# Nanobody substitutions against a ZP domain-containing protein

The target is a ZP domain-containing protein from Panagrolaimus.

Target sequence: MINFRLIFYGVILTFLSQNFVESQPSFEMDNGLIGVPDIQCNSDTIEMRFKTKKKFTGKIFVQGHYGNPECKVDYGQVAKDGRPVGGIKLSHGACDMDRQRMIRPEGMQFSTVIVISFHPLFVTKVDRAFHINCLYREADQTVNQELEVR

Starting nanobody, numbered sequentially rather than by an antibody scheme: QVQLVESGGGLAKPGGSLRLSCVATGTDSRDFYIGWYRQAPGKDRELVAEIFSWGSTYYADSVKGRFTISRDDAKNAVYLQMSDLKSEDTAVYYCNIDRFDFNGAKAFYEDYWGQGTRVTVSS

Predicted starting complex, target first:
Amino acid sequence: MINFRLIFYGVILTFLSQNFVESQPSFEMDNGLIGVPDIQCNSDTIEMRFKTKKKFTGKIFVQGHYGNPECKVDYGQVAKDGRPVGGIKLSHGACDMDRQRMIRPEGMQFSTVIVISFHPLFVTKVDRAFHINCLYREADQTVNQELEVR
Amino acid sequence: QVQLVESGGGLAKPGGSLRLSCVATGTDSRDFYIGWYRQAPGKDRELVAEIFSWGSTYYADSVKGRFTISRDDAKNAVYLQMSDLKSEDTAVYYCNIDRFDFNGAKAFYEDYWGQGTRVTVSS
Repeated sequence: MINFRLIFYGVILTFLSQNFVESQPSFEMDNGLIGVPDIQCNSDTIEMRFKTKKKFTGKIFVQGHYGNPECKVDYGQVAKDGRPVGGIKLSHGACDMDRQRMIRPEGMQFSTVIVISFHPLFVTKVDRAFHINCLYREADQTVNQELEVR
Repeated sequence: QVQLVESGGGLAKPGGSLRLSCVATGTDSRDFYIGWYRQAPGKDRELVAEIFSWGSTYYADSVKGRFTISRDDAKNAVYLQMSDLKSEDTAVYYCNIDRFDFNGAKAFYEDYWGQGTRVTVSS
């Protein structure tokens, strides 16, 4: 004796829940960073340089300042002549860069978050963000730090 | 014209040590980034260690704590001290020098490679 009434309710609910696979149409990039970015803490600028597996045709920008041309470098415009490298140079205090006077040790700290994006339209799994710190101490001592964010 | 000459490869036993050398001619080593790559048979070339123009260093996770990169600007030379060698370290090791700069989206990039030096780690 088959009880057909109970079959109707259980099957419908189970299939609806299981059929919603969260499809992440992750755009797979056959590219990515080689090693870690090189940070140069100059007296009036912060420079970031990076290498990629293939030509870089993406963007590098200060987090929260994607719409500001002074805070972004767009490599998509030179894709035919692209190189497997990129960089950004920021004047101290530009693009809302944080500036703190340090007490222990005495000095100045400039910090920002820089994003490297590999696709012109989509966030990709190879995209990276870095928290950059340049610490300037007395007697011309400098310390750079970078921490991958995310 | 930039030329790179690697030396110091050879046969080692597991747990042994080797010191690779790379001497550059035709350039000032302070103008560029210097690294060691390796390529095992049938695999892609991979970055092993790099020393940046500021003297900061990078190491692949597979070699951290075992390998040390250093430079001698007076000799225009870069060294890779390899310790606690393992069979997976067997590869041809290449010295690489690159120089790049940028102005906005315009990038200048040159790279130079040595011929490689073979390292074999076997019991």

All structures and effects described here are predictions from a structural model and have not been verified by experiment.

## Ala105→Ile

Ala105, in the binder's CDR3, rests against the target's Tyr75 and Val78. What happens when it becomes isoleucine?

The predicted effect on affinity is negative, and the model finds no reliable pose. A larger, branched side chain may fit this spot poorly. The starting design remains the baseline.

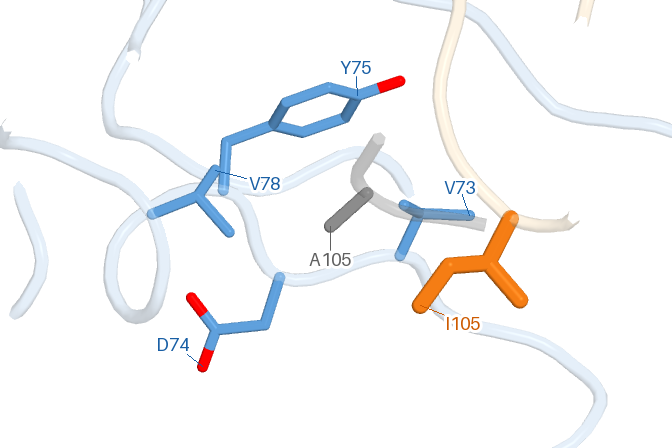
Ala105→Ile on the baseline's pose near target Val73, Asp74, Tyr75 and Val78, with the old side chain gray, the new one orange and the target blue. Each close-up shows one of several predicted models, with close polar atoms joined by dashes; the description keeps to bonds found in a majority of the models.

## Tyr33→Phe and Phe52→Leu

The binder's Tyr33, in CDR1, hydrogen-bonds to target Asp38 and contacts Arg49, while its Phe52, in CDR2, lies against Val36 and Asp38. How do phenylalanine and leucine fare in their places?

Together they are expected to reduce affinity, and the binding mode becomes uncertain. A hydroxyl and an aromatic ring disappear at once, so this trial cannot say which matters. The pair is not kept.

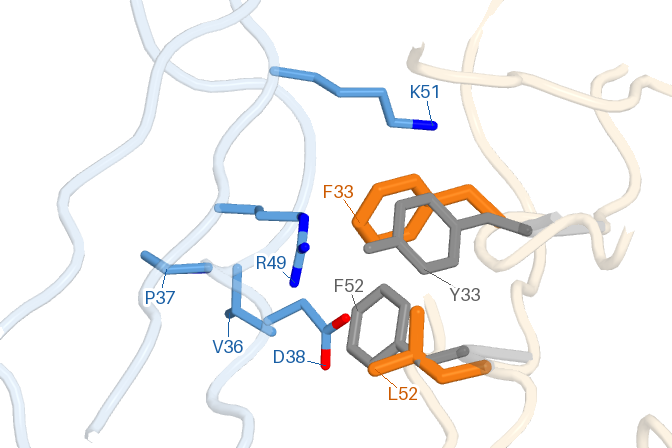
Tyr33→Phe and Phe52→Leu on the baseline's pose, with target Val36, Asp38 and Arg49.

## Glu50→Gln and Ala105→Thr

Glu50, in the binder's CDR2, forms a salt bridge with target Lys51, and Ala105 touches Tyr75 and Val78. What follows from making them glutamine and threonine?

The predicted effect is negative, with no dependable placement of the nanobody, so the baseline stands. Neutral glutamine cannot form a salt bridge, and threonine branches like isoleucine. Either could be responsible.

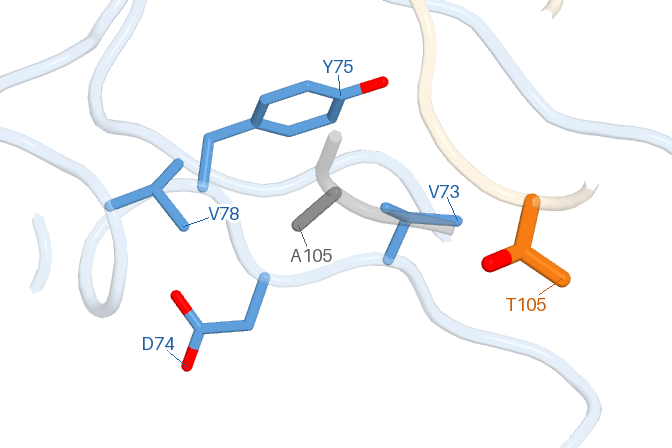
Ala105→Thr on the baseline's pose, beside target Tyr75 and Val78.

## Phe100→Asp

The binder's Phe100, in CDR3, lies against target Arg49, Lys51 and Val85. How does an aspartate do among these neighbors?

It is expected to reduce affinity and is dropped. No trustworthy pose emerges. Despite the nearby positive charges, this position probably needs a broad nonpolar surface to cover the valine and the hydrocarbon stems of arginine and lysine.

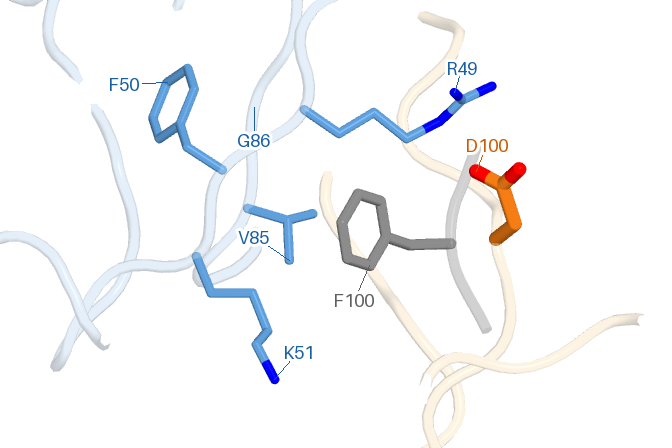
Phe100→Asp on the baseline's pose, with target Arg49, Lys51 and Val85.

## Asp98→Ile

Asp98, in the binder's CDR3, also forms a salt bridge with target Lys51. What does isoleucine do here?

The predicted effect is negative, leaving the baseline unchanged. Ile98 makes no consistent contact with the target, and the nanobody shifts. Its Phe100 gains a backbone hydrogen bond to Arg49, but Tyr33 loses its bond to Asp38, and Phe52 leaves Val36 and Asp38. The charge pair likely helps anchor the binder.

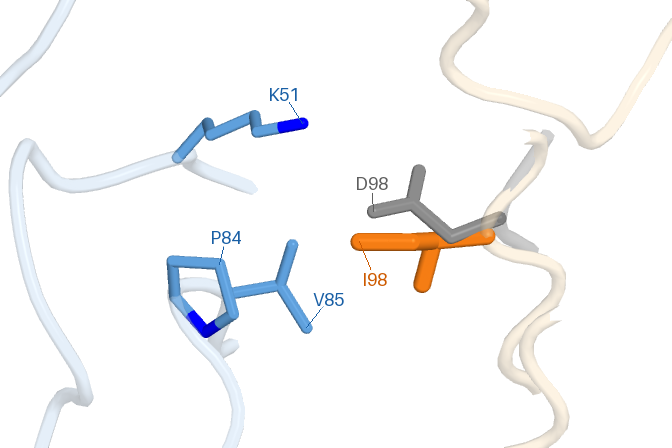
Asp98→Ile, with the earlier binder overlaid on the new pose, near target Lys51, Pro84 and Val85.

## Tyr33→Phe

The binder's Tyr33 touches target Arg49 and hydrogen-bonds to Asp38. What if removing its hydroxyl is the only change?

This is expected to enhance affinity, and the variant becomes the baseline. The pose shifts, setting Phe33 against target Arg49, Phe50, Lys51 and Val85. The binder's Glu50 now also packs against Lys51, Phe52 moves to Ile34 and Gly35, and Trp54 leaves Gln40.

Without its hydroxyl, the ring seems free to settle on a more nonpolar surface. The result also points to Phe52→Leu as the likely liability in the earlier pair.

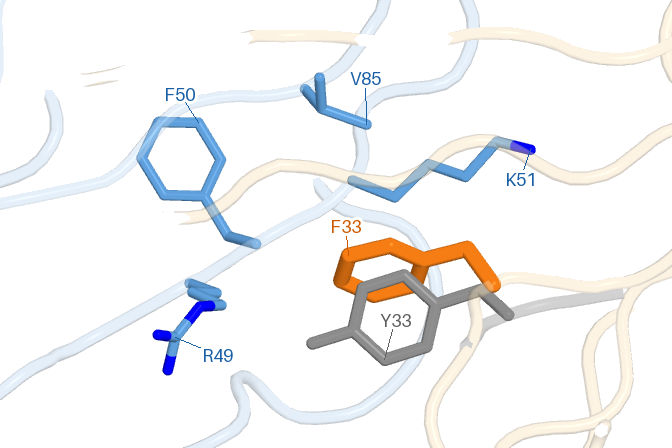
Tyr33→Phe, with the earlier binder overlaid on the new pose, beside target Arg49, Phe50, Lys51 and Val85.

## Phe52→Gln

The binder's Phe52 now covers target Ile34 and Gly35. How does a polar glutamine compare?

The predicted effect is strongly negative, and phenylalanine stays. Gln52 hydrogen-bonds to the backbone of target Val36, but the ring's packing is gone, and the binder's framework Leu47 loses touch with Ile34. This target loop appears to favor a flat aromatic face, which would fit the leucine result too.

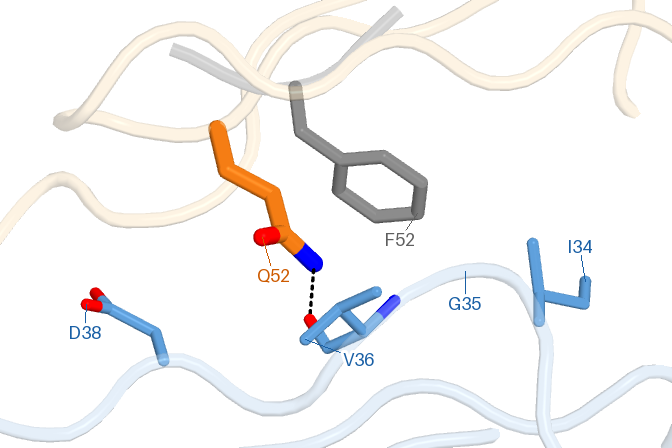
Phe52→Gln beside target Ile34, Gly35, Val36 and Asp38.

## Trp54→Ser and Ala107→Leu

Trp54, in the binder's CDR2, lies along target Val36, Pro37 and Asp38 and hydrogen-bonds to the Val36 backbone. Ala107, in CDR3, has no consistent contact. What comes of shrinking the first to serine and enlarging the second to leucine?

The pair is expected to enhance affinity, and both substitutions join Phe33 in the baseline. Ser54 hydrogen-bonds to target Asp38 through its side chain and backbone, while Leu107 reaches Arg83 and Val85. The binder's Asp101 gains a salt bridge, and Phe102 a backbone hydrogen bond, with target Lys89, although Phe100 loses some contacts.

Serine plausibly suits the carboxylate, and leucine adds nonpolar contact, but their separate contributions are unknown.

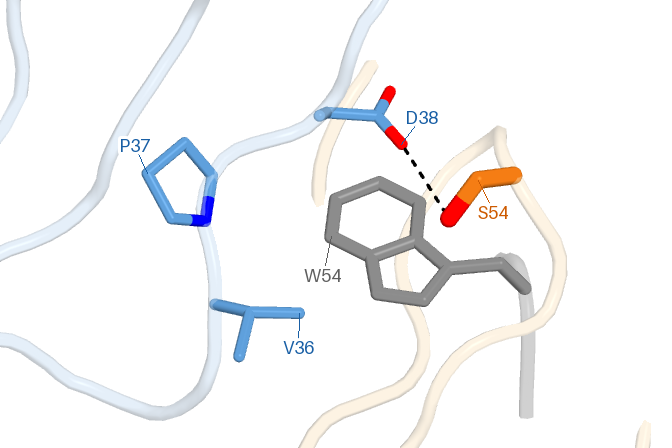
Trp54→Ser beside target Val36, Pro37 and Asp38.

## Ala105→Ile and Lys106→Ala

In this baseline, the binder's Ala105 only grazes target Val73, Asp74, Tyr75 and Val78, and Lys106 has no steady partner. What is the effect of isoleucine and alanine at these positions?

Affinity is expected to fall sharply, so neither is kept. Ile105 meets target Glu70 and Val73 and forms a backbone hydrogen bond with Lys89, and Ala106 touches Val73. However, the binder loses its Asp101 bridge to Lys89, a Ser54 bond to Asp38 and its Phe33 contact with Val85. CDR3 may be rearranging at the expense of better interactions.

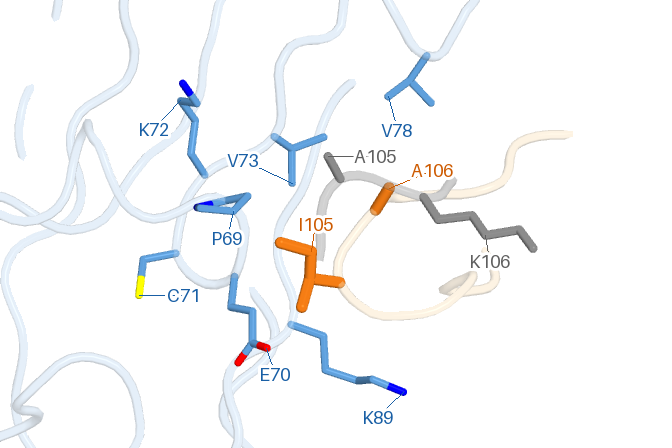
Ala105→Ile and Lys106→Ala, with the earlier binder overlaid on the new pose, near target Glu70, Val73 and Lys89.

## Asp98→Ile in the Phe33, Ser54, Leu107 background

The binder's Asp98 still pairs with target Lys51. How does isoleucine fare in this setting?

The predicted effect is strongly negative, and aspartate is retained. Ile98 merely brushes target Lys51, Arg83 and Val85. The binder's Phe33 also leaves Val85, Phe52 leaves Ile34, and Asp101 parts from Lys89. Both trials at this position suggest that nonpolar bulk cannot replace the salt bridge.

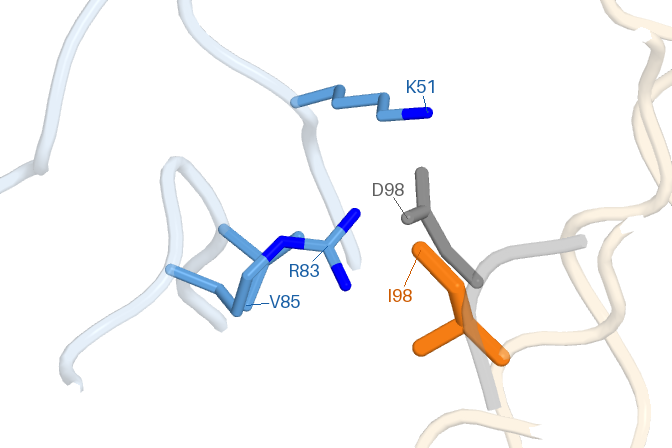
Asp98→Ile near target Lys51, Arg83 and Val85.

## Asp111→Glu

Asp111, in the binder's CDR3, makes no lasting contact with the target. Does lengthening it to glutamate matter?

It is expected to reduce affinity greatly and is set aside. Glu111 has no steady target contact either. The binder's Asn96 gains a hydrogen bond to target Lys51, while Phe32 loses Arg49, Phe33 loses Val85 and Asp101 loses Lys89. Direct contacts do not explain the result; an altered CDR3 shape is one possibility.

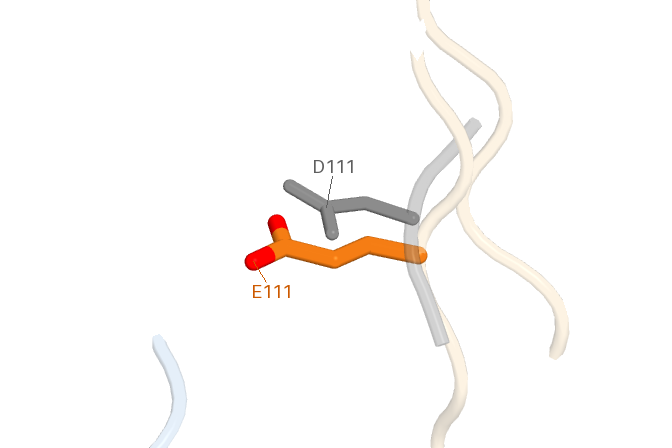
Asp111→Glu, with no target residue close enough to be drawn.

## Ala105→Ile and Asp111→Glu

The binder's Ala105 skims the target around Val73 and Tyr75, while Asp111 has no regular partner. How do isoleucine and glutamate behave together?

A large negative effect is predicted, and the baseline holds. Ile105 hardly reaches target Val73, and Glu111 still lacks a partner. The binder's Asp101 and Phe102 lose their polar links to Lys89, and Leu107 leaves Arg83. Asp111→Glu is costly alone, so it may account for much of this.

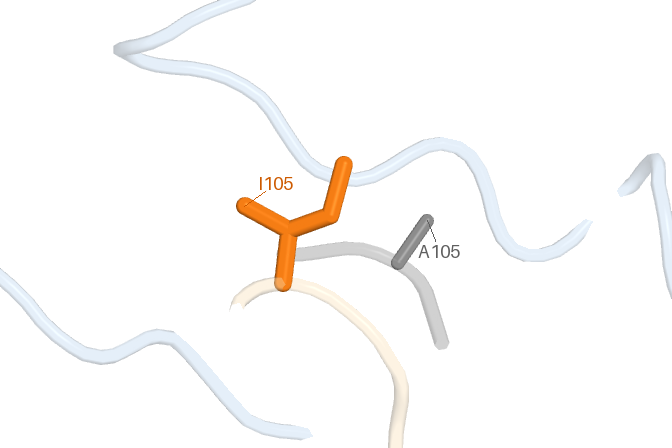
Ala105→Ile, with the earlier binder overlaid on the new pose and no target residue close enough to be drawn.

## Phe100→Trp and Ala105→Ile

The binder's Phe100 sits on target Arg49 and Val85, and Ala105 lies loosely near Val73. What does enlarging both achieve?

The combination is expected to reduce affinity and is not adopted. Trp100 keeps the old contacts and adds target Phe50. Ile105 meets Glu70, Val73 and Lys89, with a backbone hydrogen bond to the lysine. Yet the binder's Asp101 and Phe102 lose their polar links to Lys89, which may outweigh the gains. Tryptophan's own effect is unresolved.

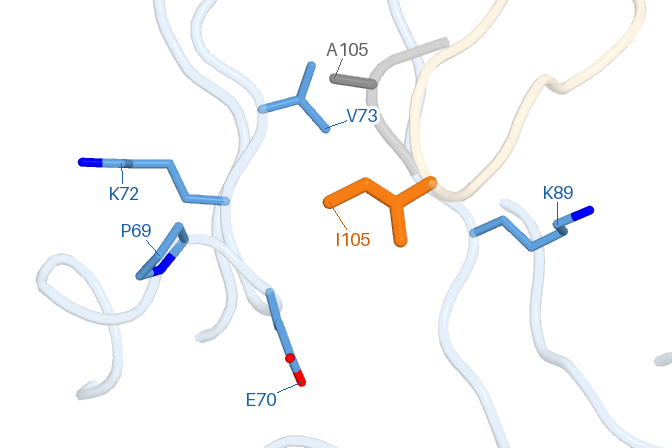
Ala105→Ile, with the earlier binder overlaid on the new pose, near target Glu70, Val73 and Lys89.

## Glu50→Lys and Phe102→Tyr

The binder's Glu50 pairs with target Lys51. Its Phe102, in CDR3, lies across Arg49, Gly87, Ile88 and Lys89, with a backbone hydrogen bond to the last. What happens with lysine and tyrosine in their places?

The predicted effect is strongly negative, so both are discarded. Lys50 puts a positive charge beside target Lys51, and the binder's framework Tyr37 loses its hydrogen bond to that residue. Tyr102 contacts target Glu47 instead of the former patch. Repulsion is a likely cause, though the displaced ring may contribute.

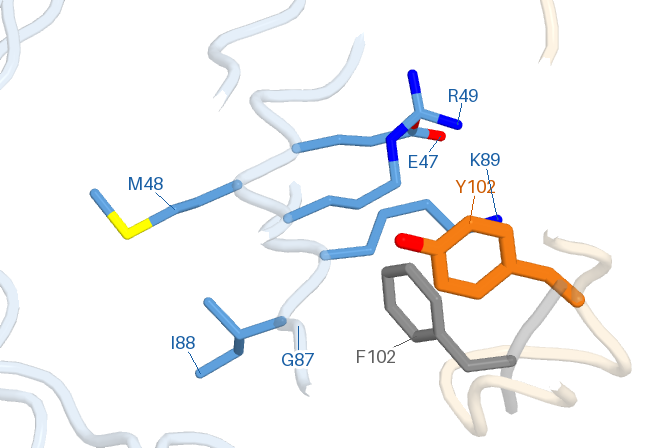
Phe102→Tyr near target Glu47, Arg49, Gly87, Ile88 and Lys89.

## Ala105→Ile in the Phe33, Ser54, Leu107 background

The binder's Ala105 makes only glancing contact with target Val73, Asp74, Tyr75 and Val78. What does isoleucine alone do here?

It is expected to reduce affinity, and alanine stays. Ile105 just skirts target Pro69, Lys72 and Val73, and the binder's Asp101 loses its bridge to Lys89. The extra bulk seems to disturb the loop without securing useful packing.

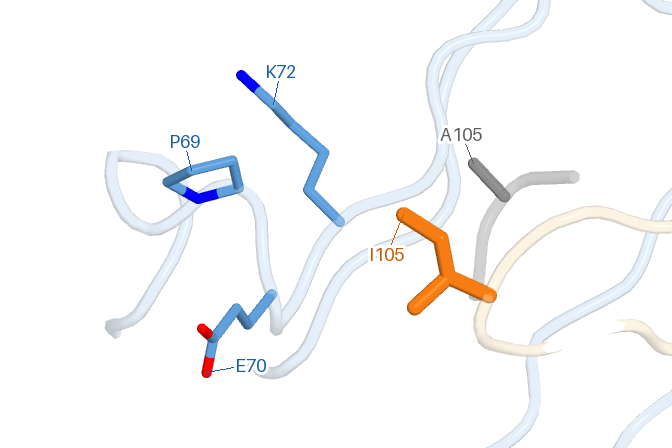
Ala105→Ile, with the earlier binder overlaid on the new pose, near target Pro69, Glu70 and Lys72.

## Glu50→Phe and Phe102→Leu

The binder's Glu50 both packs and pairs with target Lys51, while Phe102 spans Arg49 and Gly87 through Lys89. How do phenylalanine and leucine compare?

They are expected to reduce affinity substantially and are not kept. The pose shifts. Phe50 touches target Lys51 without a salt bridge, and Leu102 contacts Glu47, Arg49, Gly87 and Ile88 but not Lys89. The binder's Asn103 bonds to Lys89, while Phe52 leaves Ile34 and Ser54 loses its backbone bond to Asp38. The missing charge may matter most, but neither substitution is tested alone.

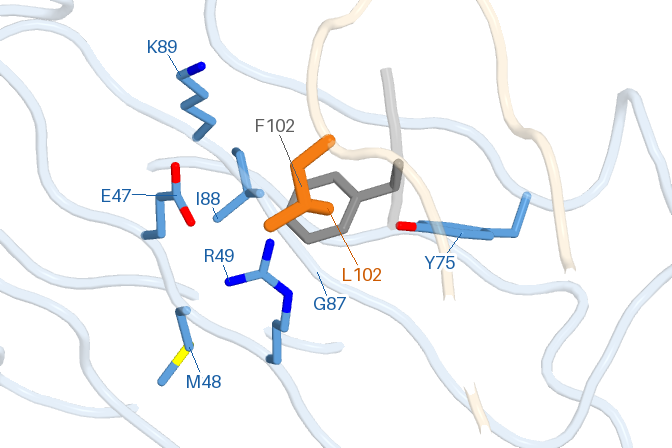
Phe102→Leu near target Glu47, Arg49, Gly87, Ile88 and Lys89.

## What the predictions favor

The best design overall carries Tyr33→Phe, Trp54→Ser and Ala107→Leu. Its interface is modelled with confidence, and its predicted affinity is far above that of the starting nanobody.

Final sequence: QVQLVESGGGLAKPGGSLRLSCVATGTDSRDFFIGWYRQAPGKDRELVAEIFSSGSTYYADSVKGRFTISRDDAKNAVYLQMSDLKSEDTAVYYCNIDRFDFNGAKLFYEDYWGQGTRVTVSS

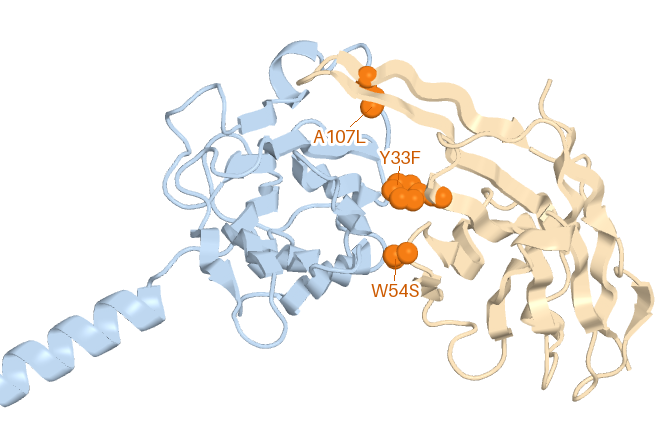
The whole final complex, with the target pale blue, the binder pale orange and the side chains that differ from the start as orange spheres.

The predictions favor acidic partners for the target's lysines: binder Glu50 and Asp98 at Lys51, supported by Tyr37, and Asp101 at Lys89. Around these, they favor aromatic packing, with binder Phe33 and Phe100 over target Arg49 and Val85, Phe102 along Gly87 to Lys89, and Phe52 and Tyr58 on Ile34 and Gly35. A small hydrogen-bond donor at binder position 54, facing target Asp38, and a leucine at 107, against Arg83 and Val85, are favored as a pair.

The predictions argue against removing the acids near target Lys51, putting aspartate at binder position 100 or giving up the ring at 52. They also favor leaving binder Ala105 small and Asp111 unchanged, since even positions with little direct contact appear to influence how CDR3 meets this target.